Designing a minibinder for a bacterial DUF501 domain-containing protein

An isoleucine near the N-terminus of the target, a bacterial DUF501 domain-containing protein, offers a branched, oily side chain for a binder to pack around. The site also includes a short strand, the loop after it and the target's C-terminal end.

Target sequence: MSSIFRDVVKLQIGRTPKGDFKVVRLCKFGFPQVIKNPPLVGNKPFPTTFWLTCPHLVKEVSRLEEAGFITFFEEKLKRNERLKRQYLKAHSFERMLRKPFIPKDLSFPIKRKLLSVGVGGIEKPLGVKCLHLHLASFLGGGYNPIGREVLKLLPSLECRDNFCEKLLK

Starting binder, 82 residues: MELSEEERRRIRELFEERLSEVHEEFLERAGESPEARERAEAFFAETIETSADGARGFSDEELLEVARGMARLLRRLMRRYR

Structure prediction before any mutation:
């Protein structure tokens, strides 16, 4: 039996959610901010463990990306050995979350992918890809130093106007 | 980081109490059909469980705000989809 959140998440992200997700963070208005996805949908890999669903958070993070913060963090990772080690650990943490849910009889190419890619399916260990992935991981309870830094740059965690309630209209 | 069993139970009980009126509204909509009532009960149990996980680390005041938002959301969905 699904919860109330399947229809809400569909409206928040503008498409049908792919798998049996679990809400792992709510905003103060009671709407999802982060969902956790299974590593497989059917027999297909789905390495995006944490997904940011709150439209306010998506918008604010996109503004940071437009301001150049993906490149900023990629450059910081090259120059800062401690942050680099923490980021590699974030990829390992994501792989560890998937491992218990990978069937023993899963085909080798799919299994290899799920055990090798990092946060959000990132293949290049020092590539950042997008900031939404890292914030979602951090807010969802994962280990993610980039997500922690992104959170500090946000003006707020919640919208002011209960935006998601308007989506139901 | 991890939600303790005691904290999880406390959040669940707070939500159960604060959403009891909406829960009764869902049961009233289900009518007398045993199957429909079972679906309504399962729906609420899962909603409570999911929401307790999603509200980890919130203060009591924040939990009450979330519960009020959940009640509004549940009544809105009931009106729109049922």
């Amino acid at each position: 039996m699904s919860s109330i959140f399947r229809d809400v998440v569909k409206l928040q992200i503008g498409r049908t959610p792919k798998g049996d997700f679990k809400v792992v963070r709510l905003c103060k208005f009671g709407f999802p901010q982060v969902i956790k996805n299974p590593p497989l949908v059917g027999n297909k890999p789905f390495p995006t463990t944490f997904w940011l669903t709150c439209p306010h958070l998506v918008k604010e993070v996109s503004r940071l990306e437009e301001a150049g913060f993906i490149t900023f963090f990629e450059e910081k990772l090259k120059r800062n050995e401690r942050l680099k080690r923490q980021y590699l650990k974030a990829h390992s943490f994501e792989r560890m979350l998937r491992k218990p849910f990978i069937p023993k009889d899963l085909s080798f190419p799919i299994k290899r992918k799920l055990l090798s890619v990092g946060v959000g399916g990132i293949e290049k260990p020092l590539g950042v890809k997008c900031l939404h992935l890292h914030l979602a991981s951090f807010l969802g309870g994962g280990y993610n130093p980039i997500g922690r830094e992104v959170l500090k740059l946000l003006p707020s965690l919640e919208c002011r106007d209960n935006f998601c309630e308007k989506l139901l209209k | 980081m991890e939600l303790s069993e005691e904290e999880r139970r406390r959040i669940r009980e707070l939500f159960e109490e604060r959403l009891s009126e909406v829960h009764e509204e869902f049961l009233e909509r289900a009518g007398e059909s045993p199957e429909a009532r079972e679906r309504a009960e399962a729906f609420f149990a899962e909603t409570i469980e999911t929401s307790a996980d999603g509200a980890r680390g919130f203060s009591d005041e924040e939990l009450l705000e979330v519960a009020r938002g959940m009640a509004r959301l549940l009544r809105r969905l009931m009106r729109r989809y049922r």

All structures and binding outcomes here are computational estimates, and none has been measured.

At the start, the binder surrounds that isoleucine, target Ile4, with Phe43 and Thr47 from helix 2 and Leu73, Leu74 and Leu77 from helix 3. Helix 2 also meets the target's strand, Val23 to Leu26, while helix 3 reaches target Leu168. Every substitution below is in the binder, and each variant is built on the current lead, the best design up to that point.

The first variant changes alanine 42 to methionine, arginine 56 to serine and glutamate 65 to arginine. Ala42 in helix 2 rests on target Met1, the loop residue Arg56 hydrogen-bonds to the backbone of target Val24, Leu139 and Gly140, and Glu65 in helix 3 grazes target Lys28. The variant ranks worse, and its placement on the target is uncertain. Serine is probably too short to replace arginine's bonds, but the other substitutions may matter as much.

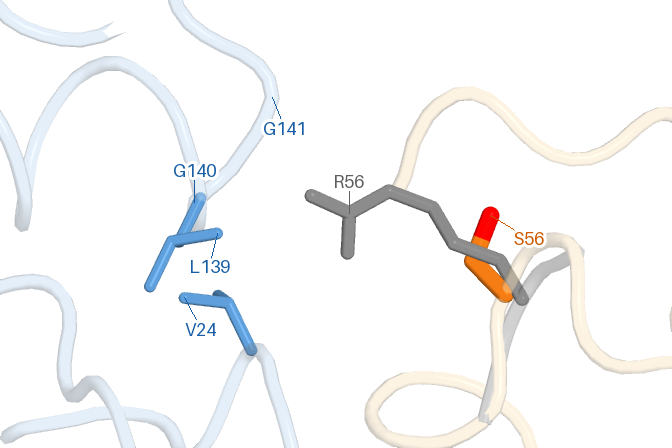
Arginine 56 to serine, with the old side chain in gray, the new one in orange and target Val24, Leu139, Gly140 and Gly141 in blue. Dashes in these pictures mark polar contacts in a single prediction; the text follows the consensus of the predictions, so the two can differ.

Next come methionine 1 to histidine, arginine 56 to threonine, methionine 70 to isoleucine and tyrosine 81 to alanine. Arg56 makes the bonds just described, binder Met1 lies against target Gly141, Met70 brushes target Phe29 and Gly30, and Tyr81 brushes target Asp7. Predicted binding is about unchanged, so the starting design stays. None of the new residues keeps a steady contact, which suggests that Arg56's hydrogen bonds are less essential than they look.

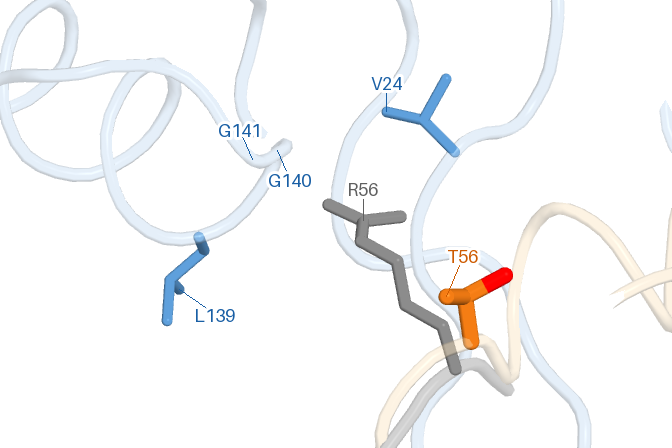
Arginine 56 to threonine, beside target Val24, Leu139, Gly140 and Gly141.

Threonine 50 to isoleucine is paired with glycine 69 to tyrosine. Thr50 in helix 2 sits against target Phe5 and Val23, and Gly69 in helix 3 just reaches target Phe29. The pair underperforms badly in silico, leaving no reliable bound arrangement. Both substitutions add bulk, and either could crowd the interface.

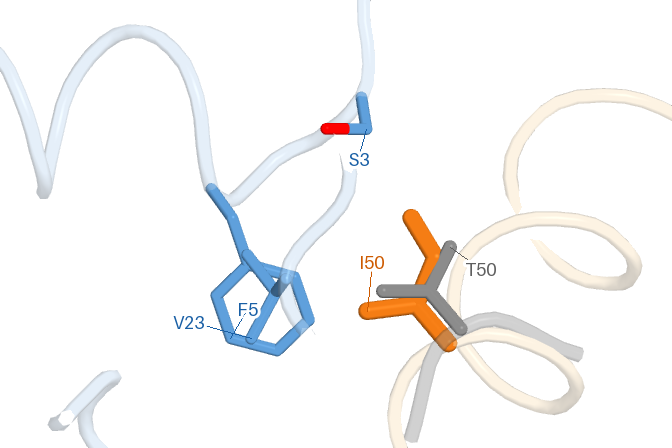
Threonine 50 to isoleucine, with target Ser3, Phe5 and Val23.

Another variant combines glycine 54 to glutamate, glutamate 65 to alanine, valine 66 to isoleucine and arginine 72 to glycine. Gly54 in helix 2 shares a backbone-to-backbone hydrogen bond with target Leu26. In helix 3, Val66 and, more faintly, Glu65 touch target Lys28, while Arg72 skims target Phe29, Asn162 and Glu165. Predicted binding is far weaker, and the binder cannot be placed with confidence. A side chain at 54 might hold the backbones apart, though a flexible glycine at 72 could also weaken helix 3.

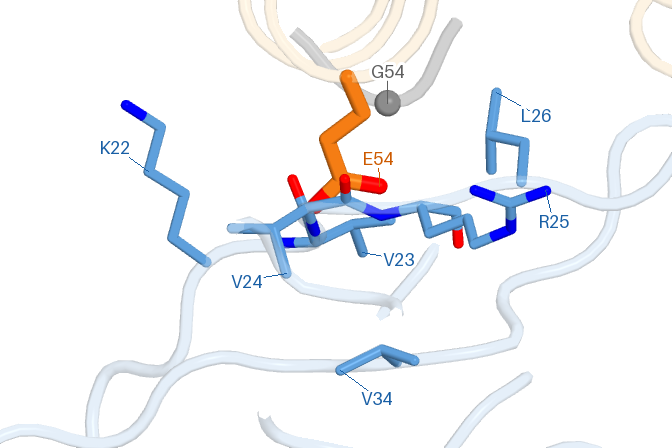
Glycine 54 to glutamate, overlaid on the earlier design's pose, with target Lys22 to Leu26 and Val34.

Phenylalanine 43 to leucine, valine 66 to aspartate and arginine 80 to isoleucine are tried together. Phe43 covers target Ser2, Ser3 and Ile4, Val66 meets target Lys28, and Arg80 in helix 3 hydrogen-bonds to the backbone of target Leu168. This variant ranks far worse and yields no trustworthy complex. Partly burying aspartate's charge is one plausible cost, although its effect is not isolated.

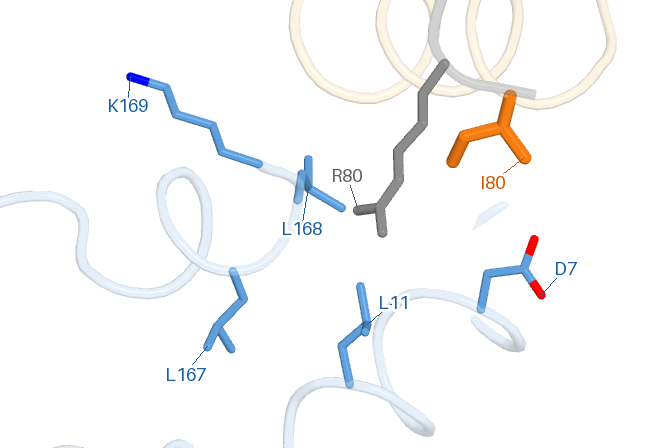
Arginine 80 to isoleucine, overlaid on the earlier design's pose, with target Asp7, Leu11 and Leu167 to Lys169.

Valine 66 to phenylalanine alters only the residue against target Lys28. It is predicted to destabilize the complex severely, and no dependable pose emerges. Here the cause lies at a single position, which probably has too little room for an aromatic ring.

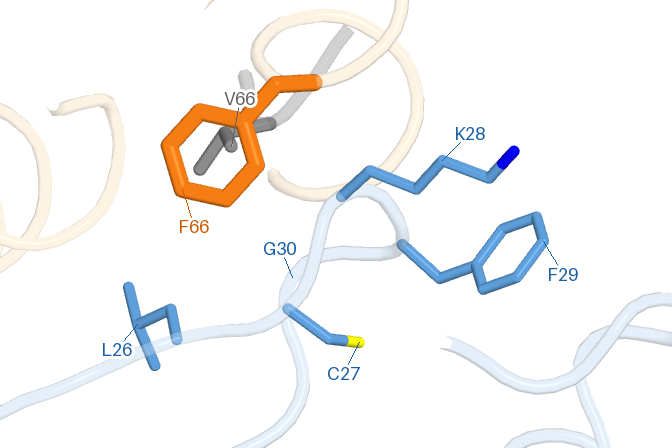
Valine 66 to phenylalanine, beside target Leu26 to Gly30.

Aspartate 53 to glutamate lengthens a helix 2 residue that lightly touches target Val23 and Val24. The ranking hardly moves, and the substitution is not kept. Glu53 still only grazes target Val24, and a new hydrogen bond from binder Arg76 to the backbone of target Lys169 brings no evident benefit.

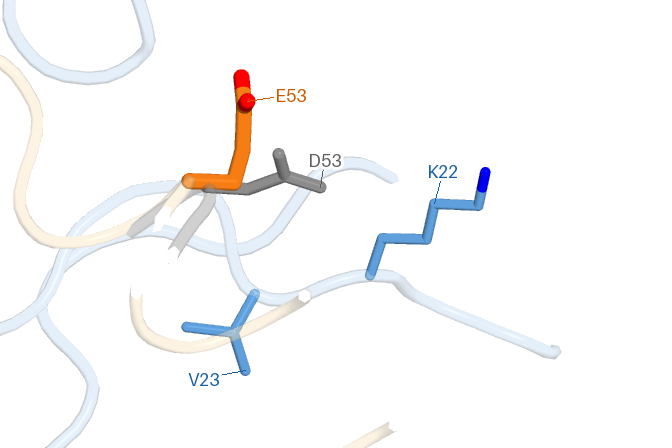
Aspartate 53 to glutamate, near target Lys22 and Val23.

The next variant carries glutamate 46 to asparagine, threonine 47 to isoleucine and arginine 76 to lysine. Glu46 in helix 2 skims target Met1 to Ser3, Thr47 contacts target Ile4, and Arg76 in helix 3 lies along target Leu168 and Lys169. It outperforms the starting design in silico and becomes the current lead. Asn46 hydrogen-bonds to the backbone of target Ser2, Ile47 stays on target Ile4, and Lys76 meets target Glu165 and Leu168. Elsewhere, binder Phe58 settles on target Arg25, while binder Leu73 leaves target Ile4. The new bond, the greasier side chain at 47 and lysine's position beside an acid could each contribute.

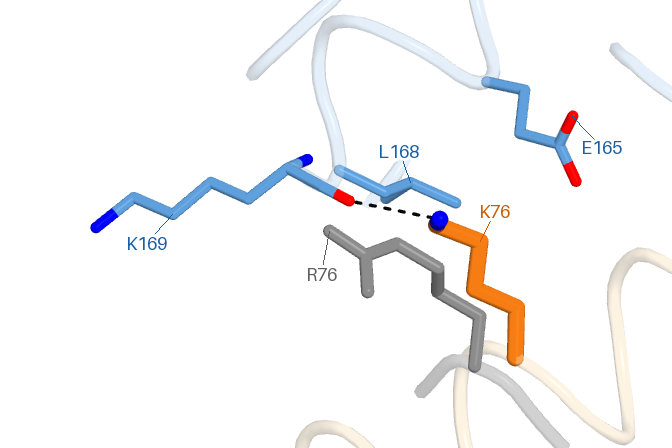
Arginine 76 to lysine, with target Glu165, Leu168 and Lys169.

Methionine 70 to leucine changes a helix 3 residue in loose contact with target Leu26, Phe29 and Gly30. Predicted binding is stronger, and the substitution is carried forward. Leu70 now nestles against target Gly30. Glycine leaves its backbone accessible, and leucine, branched and less flexible than methionine, likely covers it more snugly.

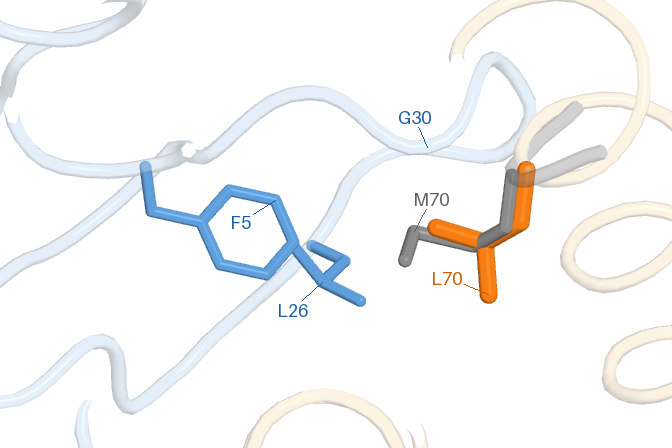
Methionine 70 to leucine, with target Phe5, Leu26 and Gly30.

Serine 51 to proline, leucine 70 to phenylalanine and lysine 76 to arginine follow. Ser51 in helix 2 brushes target Phe5 and Leu26, Leu70 covers target Gly30, and Lys76 contacts target Glu165 and Leu168. The variant ranks far worse than the current lead. Pro51 grazes target Leu26, Phe70 trades target Gly30 for Phe5, and Arg76 gains a salt bridge and a backbone hydrogen bond with target Glu165. Proline may distort the helix, or the ring may fit poorly, at a cost the new polar contacts do not repay.

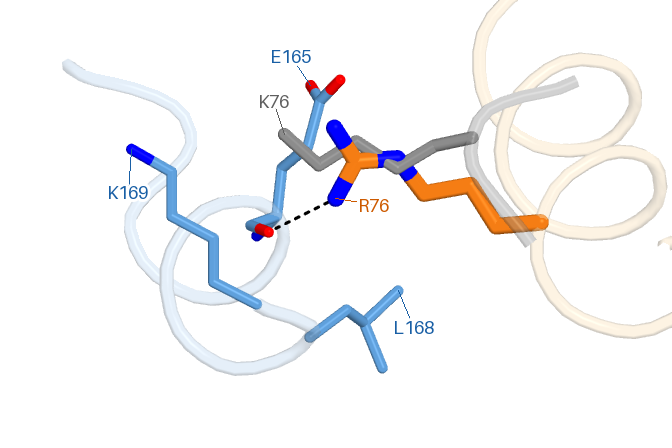
Lysine 76 to arginine, with target Glu165, Leu168 and Lys169.

Glycine 54 to tyrosine comes with glutamate 65 to tryptophan. Gly54 holds the backbone bond to target Leu26, and Glu65 is only just in reach of target Lys28. Predicted binding is much weaker, with no convincing bound structure. Crowding at the target's strand is again plausible, although the bulky tryptophan may share the blame.

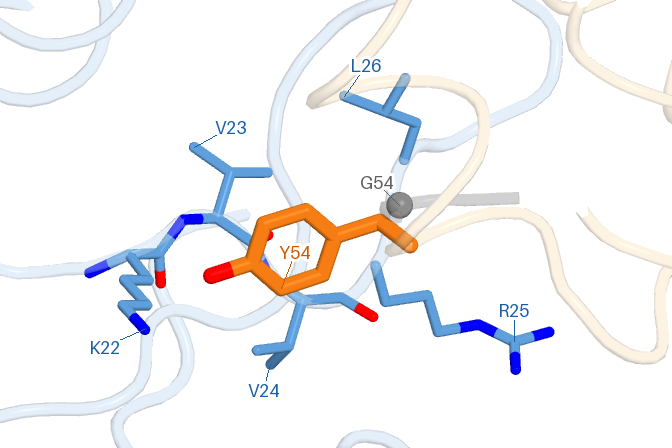
Glycine 54 to tyrosine, overlaid on the earlier design's pose, with target Lys22 to Leu26.

Serine 33 to aspartate adds a charge to a binder loop position with no lasting target contact. The variant ranks about level with the current lead and is set aside. Asp33 also stays clear of the target, which probably explains the indifference.

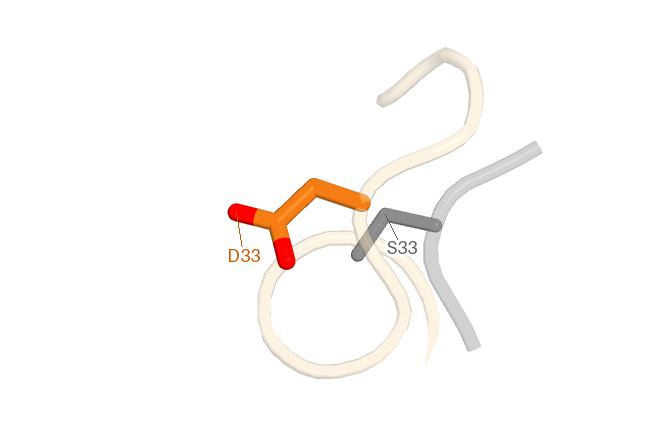
Serine 33 to aspartate, with no target residue close enough to draw.

Phenylalanine 58 to isoleucine is combined with arginine 80 to tyrosine. Phe58, in the loop after helix 2, lies on target Arg25, while Arg80 touches target Leu168 and bonds to its backbone. The combination is predicted to destabilize the complex greatly. Tyr80 keeps the hydrogen bond but loses the packing, and Ile58 merely brushes target Leu26. A flat ring can lie along an arginine in a way isoleucine cannot, so losing Phe58 is a reasonable suspect.

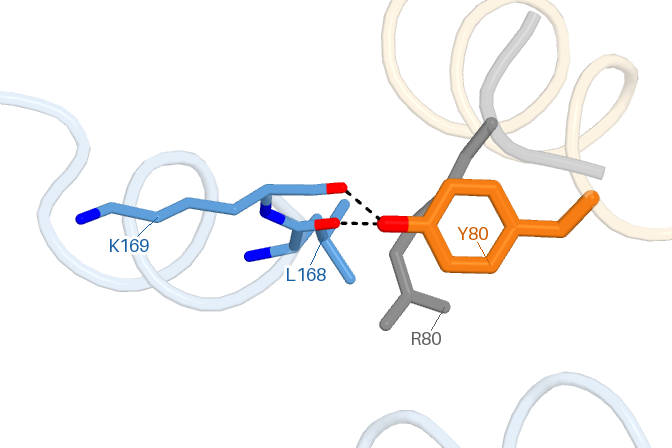
Arginine 80 to tyrosine, beside target Leu168 and Lys169.

Methionine 1 to glutamine is paired with phenylalanine 43 to leucine. In the current lead, binder Met1 rests on target Phe93, and Phe43 on target Ile4. The variant ranks better, and both substitutions are kept. Gln1 has no steady contact and Leu43 only grazes target Met1, so their own contacts do not explain the gain. The binder may seat differently: its Glu65 now forms a salt bridge with target Lys28, its Val66 touches that lysine, and its Leu74 meets target Ile4.

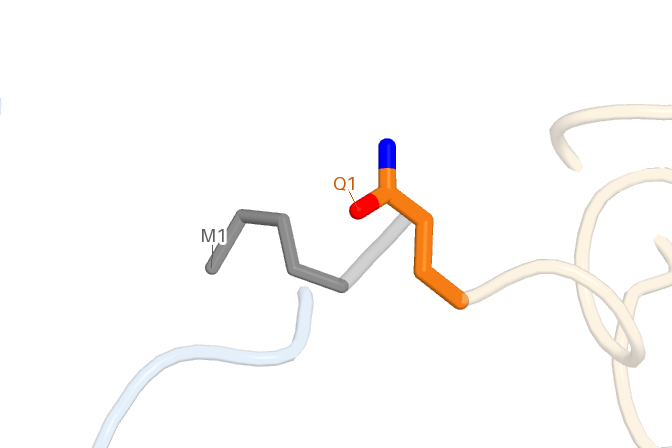
Methionine 1 to glutamine, with the old binder overlaid on the new pose and no target residue close enough to draw.

Another variant brings together isoleucine 11 to leucine, serine 51 to alanine, aspartate 53 to glutamate and arginine 80 to isoleucine. Ile11 in helix 1 has no steady target contact, Ser51 skims target Phe5 and Leu26, and Asp53 skims target Val23 and Val24. Arg80 hydrogen-bonds to the backbone of target Leu168 and Lys169. The set is predicted to stabilize the complex and becomes the current lead. Glu53 presses on target Val24, Ile80 touches target Leu168 without the hydrogen bonds, and binder Val66 shifts from target Lys28 to Leu26. Leu11 stays off the target, and Ala51 grazes target Leu26. Nonpolar packing and the helix-forming tendency of alanine and glutamate may help, though Glu53 alone made little difference earlier.

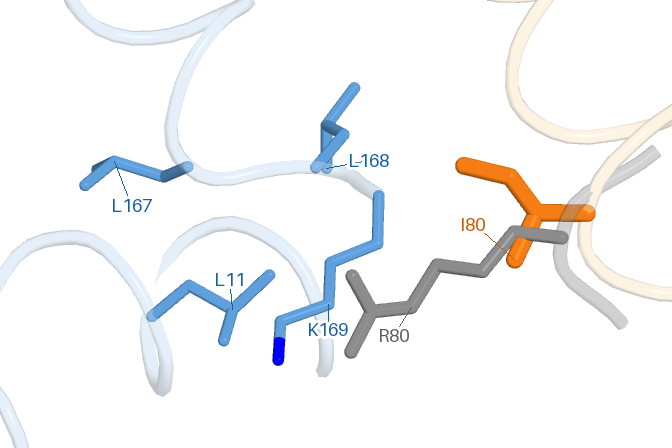
Arginine 80 to isoleucine, with target Leu11 and Leu167 to Lys169.

Next are arginine 56 to alanine, leucine 70 to phenylalanine, leucine 74 to glutamine and leucine 77 to methionine. Arg56 bonds to the backbone of target Val24 and Gly140, and Leu70 covers target Phe5 and Gly30. Leu74 and Leu77 both meet target Ile4, with Leu77 also reaching target Leu168. The variant underperforms by a wide margin in silico, and its position on the target is unresolved. Disruption of helix 3's hydrophobic face, including a polar glutamine where leucine met target Ile4, is a likely reason.

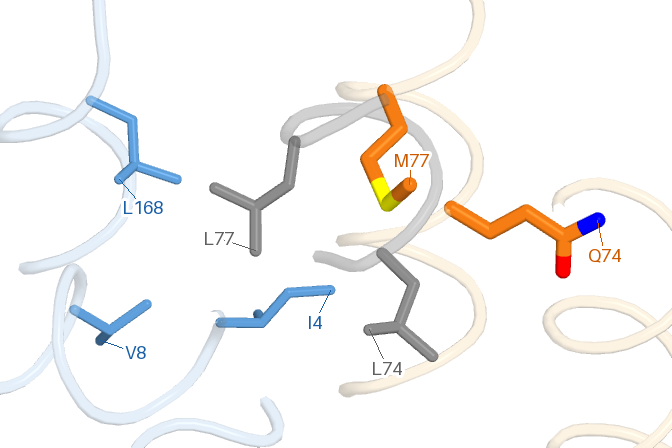
Leucine 77 to methionine and leucine 74 to glutamine, overlaid on the earlier design's pose, with target Ile4, Val8 and Leu168.

Glutamate 65 to aspartate is joined by leucines 70, 73 and 77 each to phenylalanine. Glu65 grazes target Lys28, Leu70 contacts target Phe5 and Gly30, Leu73 target Phe31, and Leu77 target Ile4 and Leu168. Predicted binding is far weaker. Asp65 and Phe70 keep the same partners, Phe73 spreads onto target Ile4, Phe5, Val8 and Leu168, and Phe77 meets target Ile4, Asp7 and Val8. However, binder Phe58 and Val66 lose their hold on target Arg25 and Leu26. The rings may wedge the binder away from the strand even as they touch more of the target.

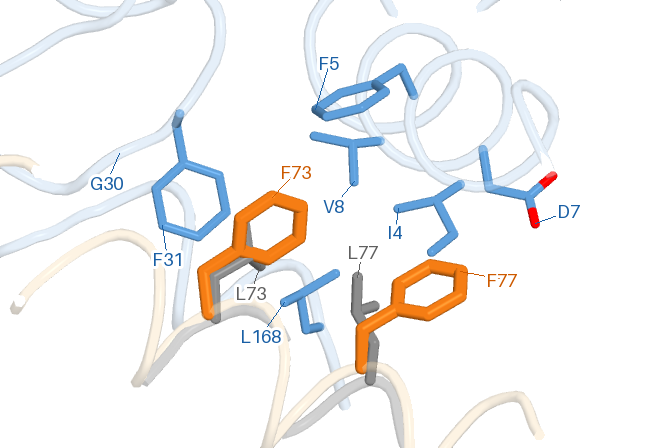
Leucines 73 and 77 to phenylalanine, among target Ile4, Phe5, Asp7, Val8, Gly30, Phe31 and Leu168.

Leucine 43 to tyrosine, glycine 54 to tryptophan and leucine 74 to phenylalanine are made together. Both leucines contact target Ile4, and Gly54 bonds to target Leu26. The variant ranks far worse, with no credible docked structure. Obstruction at 54 would fit the glutamate and tyrosine variants there, but crowding around target Ile4 is also possible.

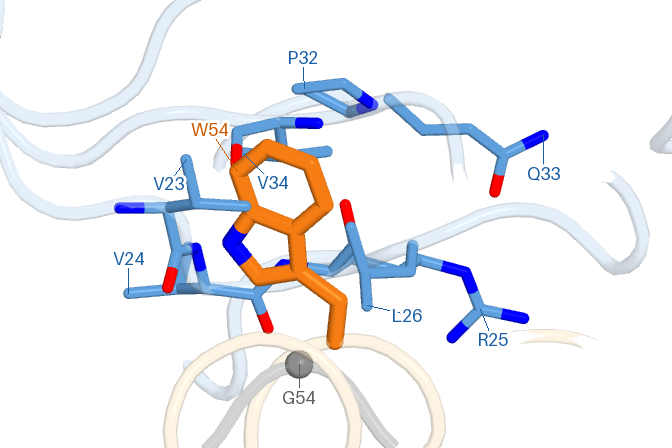
Glycine 54 to tryptophan, overlaid on the earlier design's pose, with target Val23 to Leu26 and Pro32 to Val34.

The best design overall is therefore the one carrying Gln1, Leu11, Leu43, Asn46, Ile47, Ala51, Glu53, Leu70, Lys76 and Ile80. It ranks far better than the start, and its interface is predicted with confidence.

Final binder: QELSEEERRRLRELFEERLSEVHEEFLERAGESPEARERAEALFANIIETAAEGARGFSDEELLEVARGLARLLRKLMRIYR

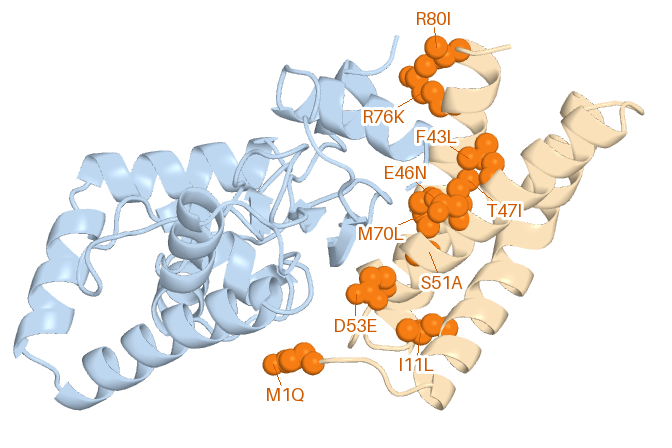
The whole final complex, with the target in pale blue, the binder in pale orange and the side chains that differ from the start as orange spheres.

For this target, the predictions favor a binder face of medium-sized aliphatic side chains. Leu43, Leu74 and Leu77 surround target Ile4, Leu73 meets target Phe31, and Leu77 and Ile80 cover target Leu168. Leucine at 70, against target Phe5 and Gly30, has the clearest support, as the only substitution to improve the ranking alone. Beside this face, the basic Arg72 and Lys76 complement target Glu165.

Along the target's strand, the predictions favor a close approach: glycine at 54 for the backbone bond to target Leu26, a compact valine at 66 against the same residue, threonine at 50 by target Phe5 and Val23, and an aromatic ring at 58 on target Arg25. Binder Glu53 and Arg56 contact target Val24 but appear less critical. The changes to avoid are a ring or an acid at 66, large side chains at 54, phenylalanine or polar residues in place of helix 3's interface leucines, and proline within helix 2. Apart from the ring at 66, these cautions are inferred from combined substitutions, but together they suggest that predicted binding depends more on a close fit than on added bulk.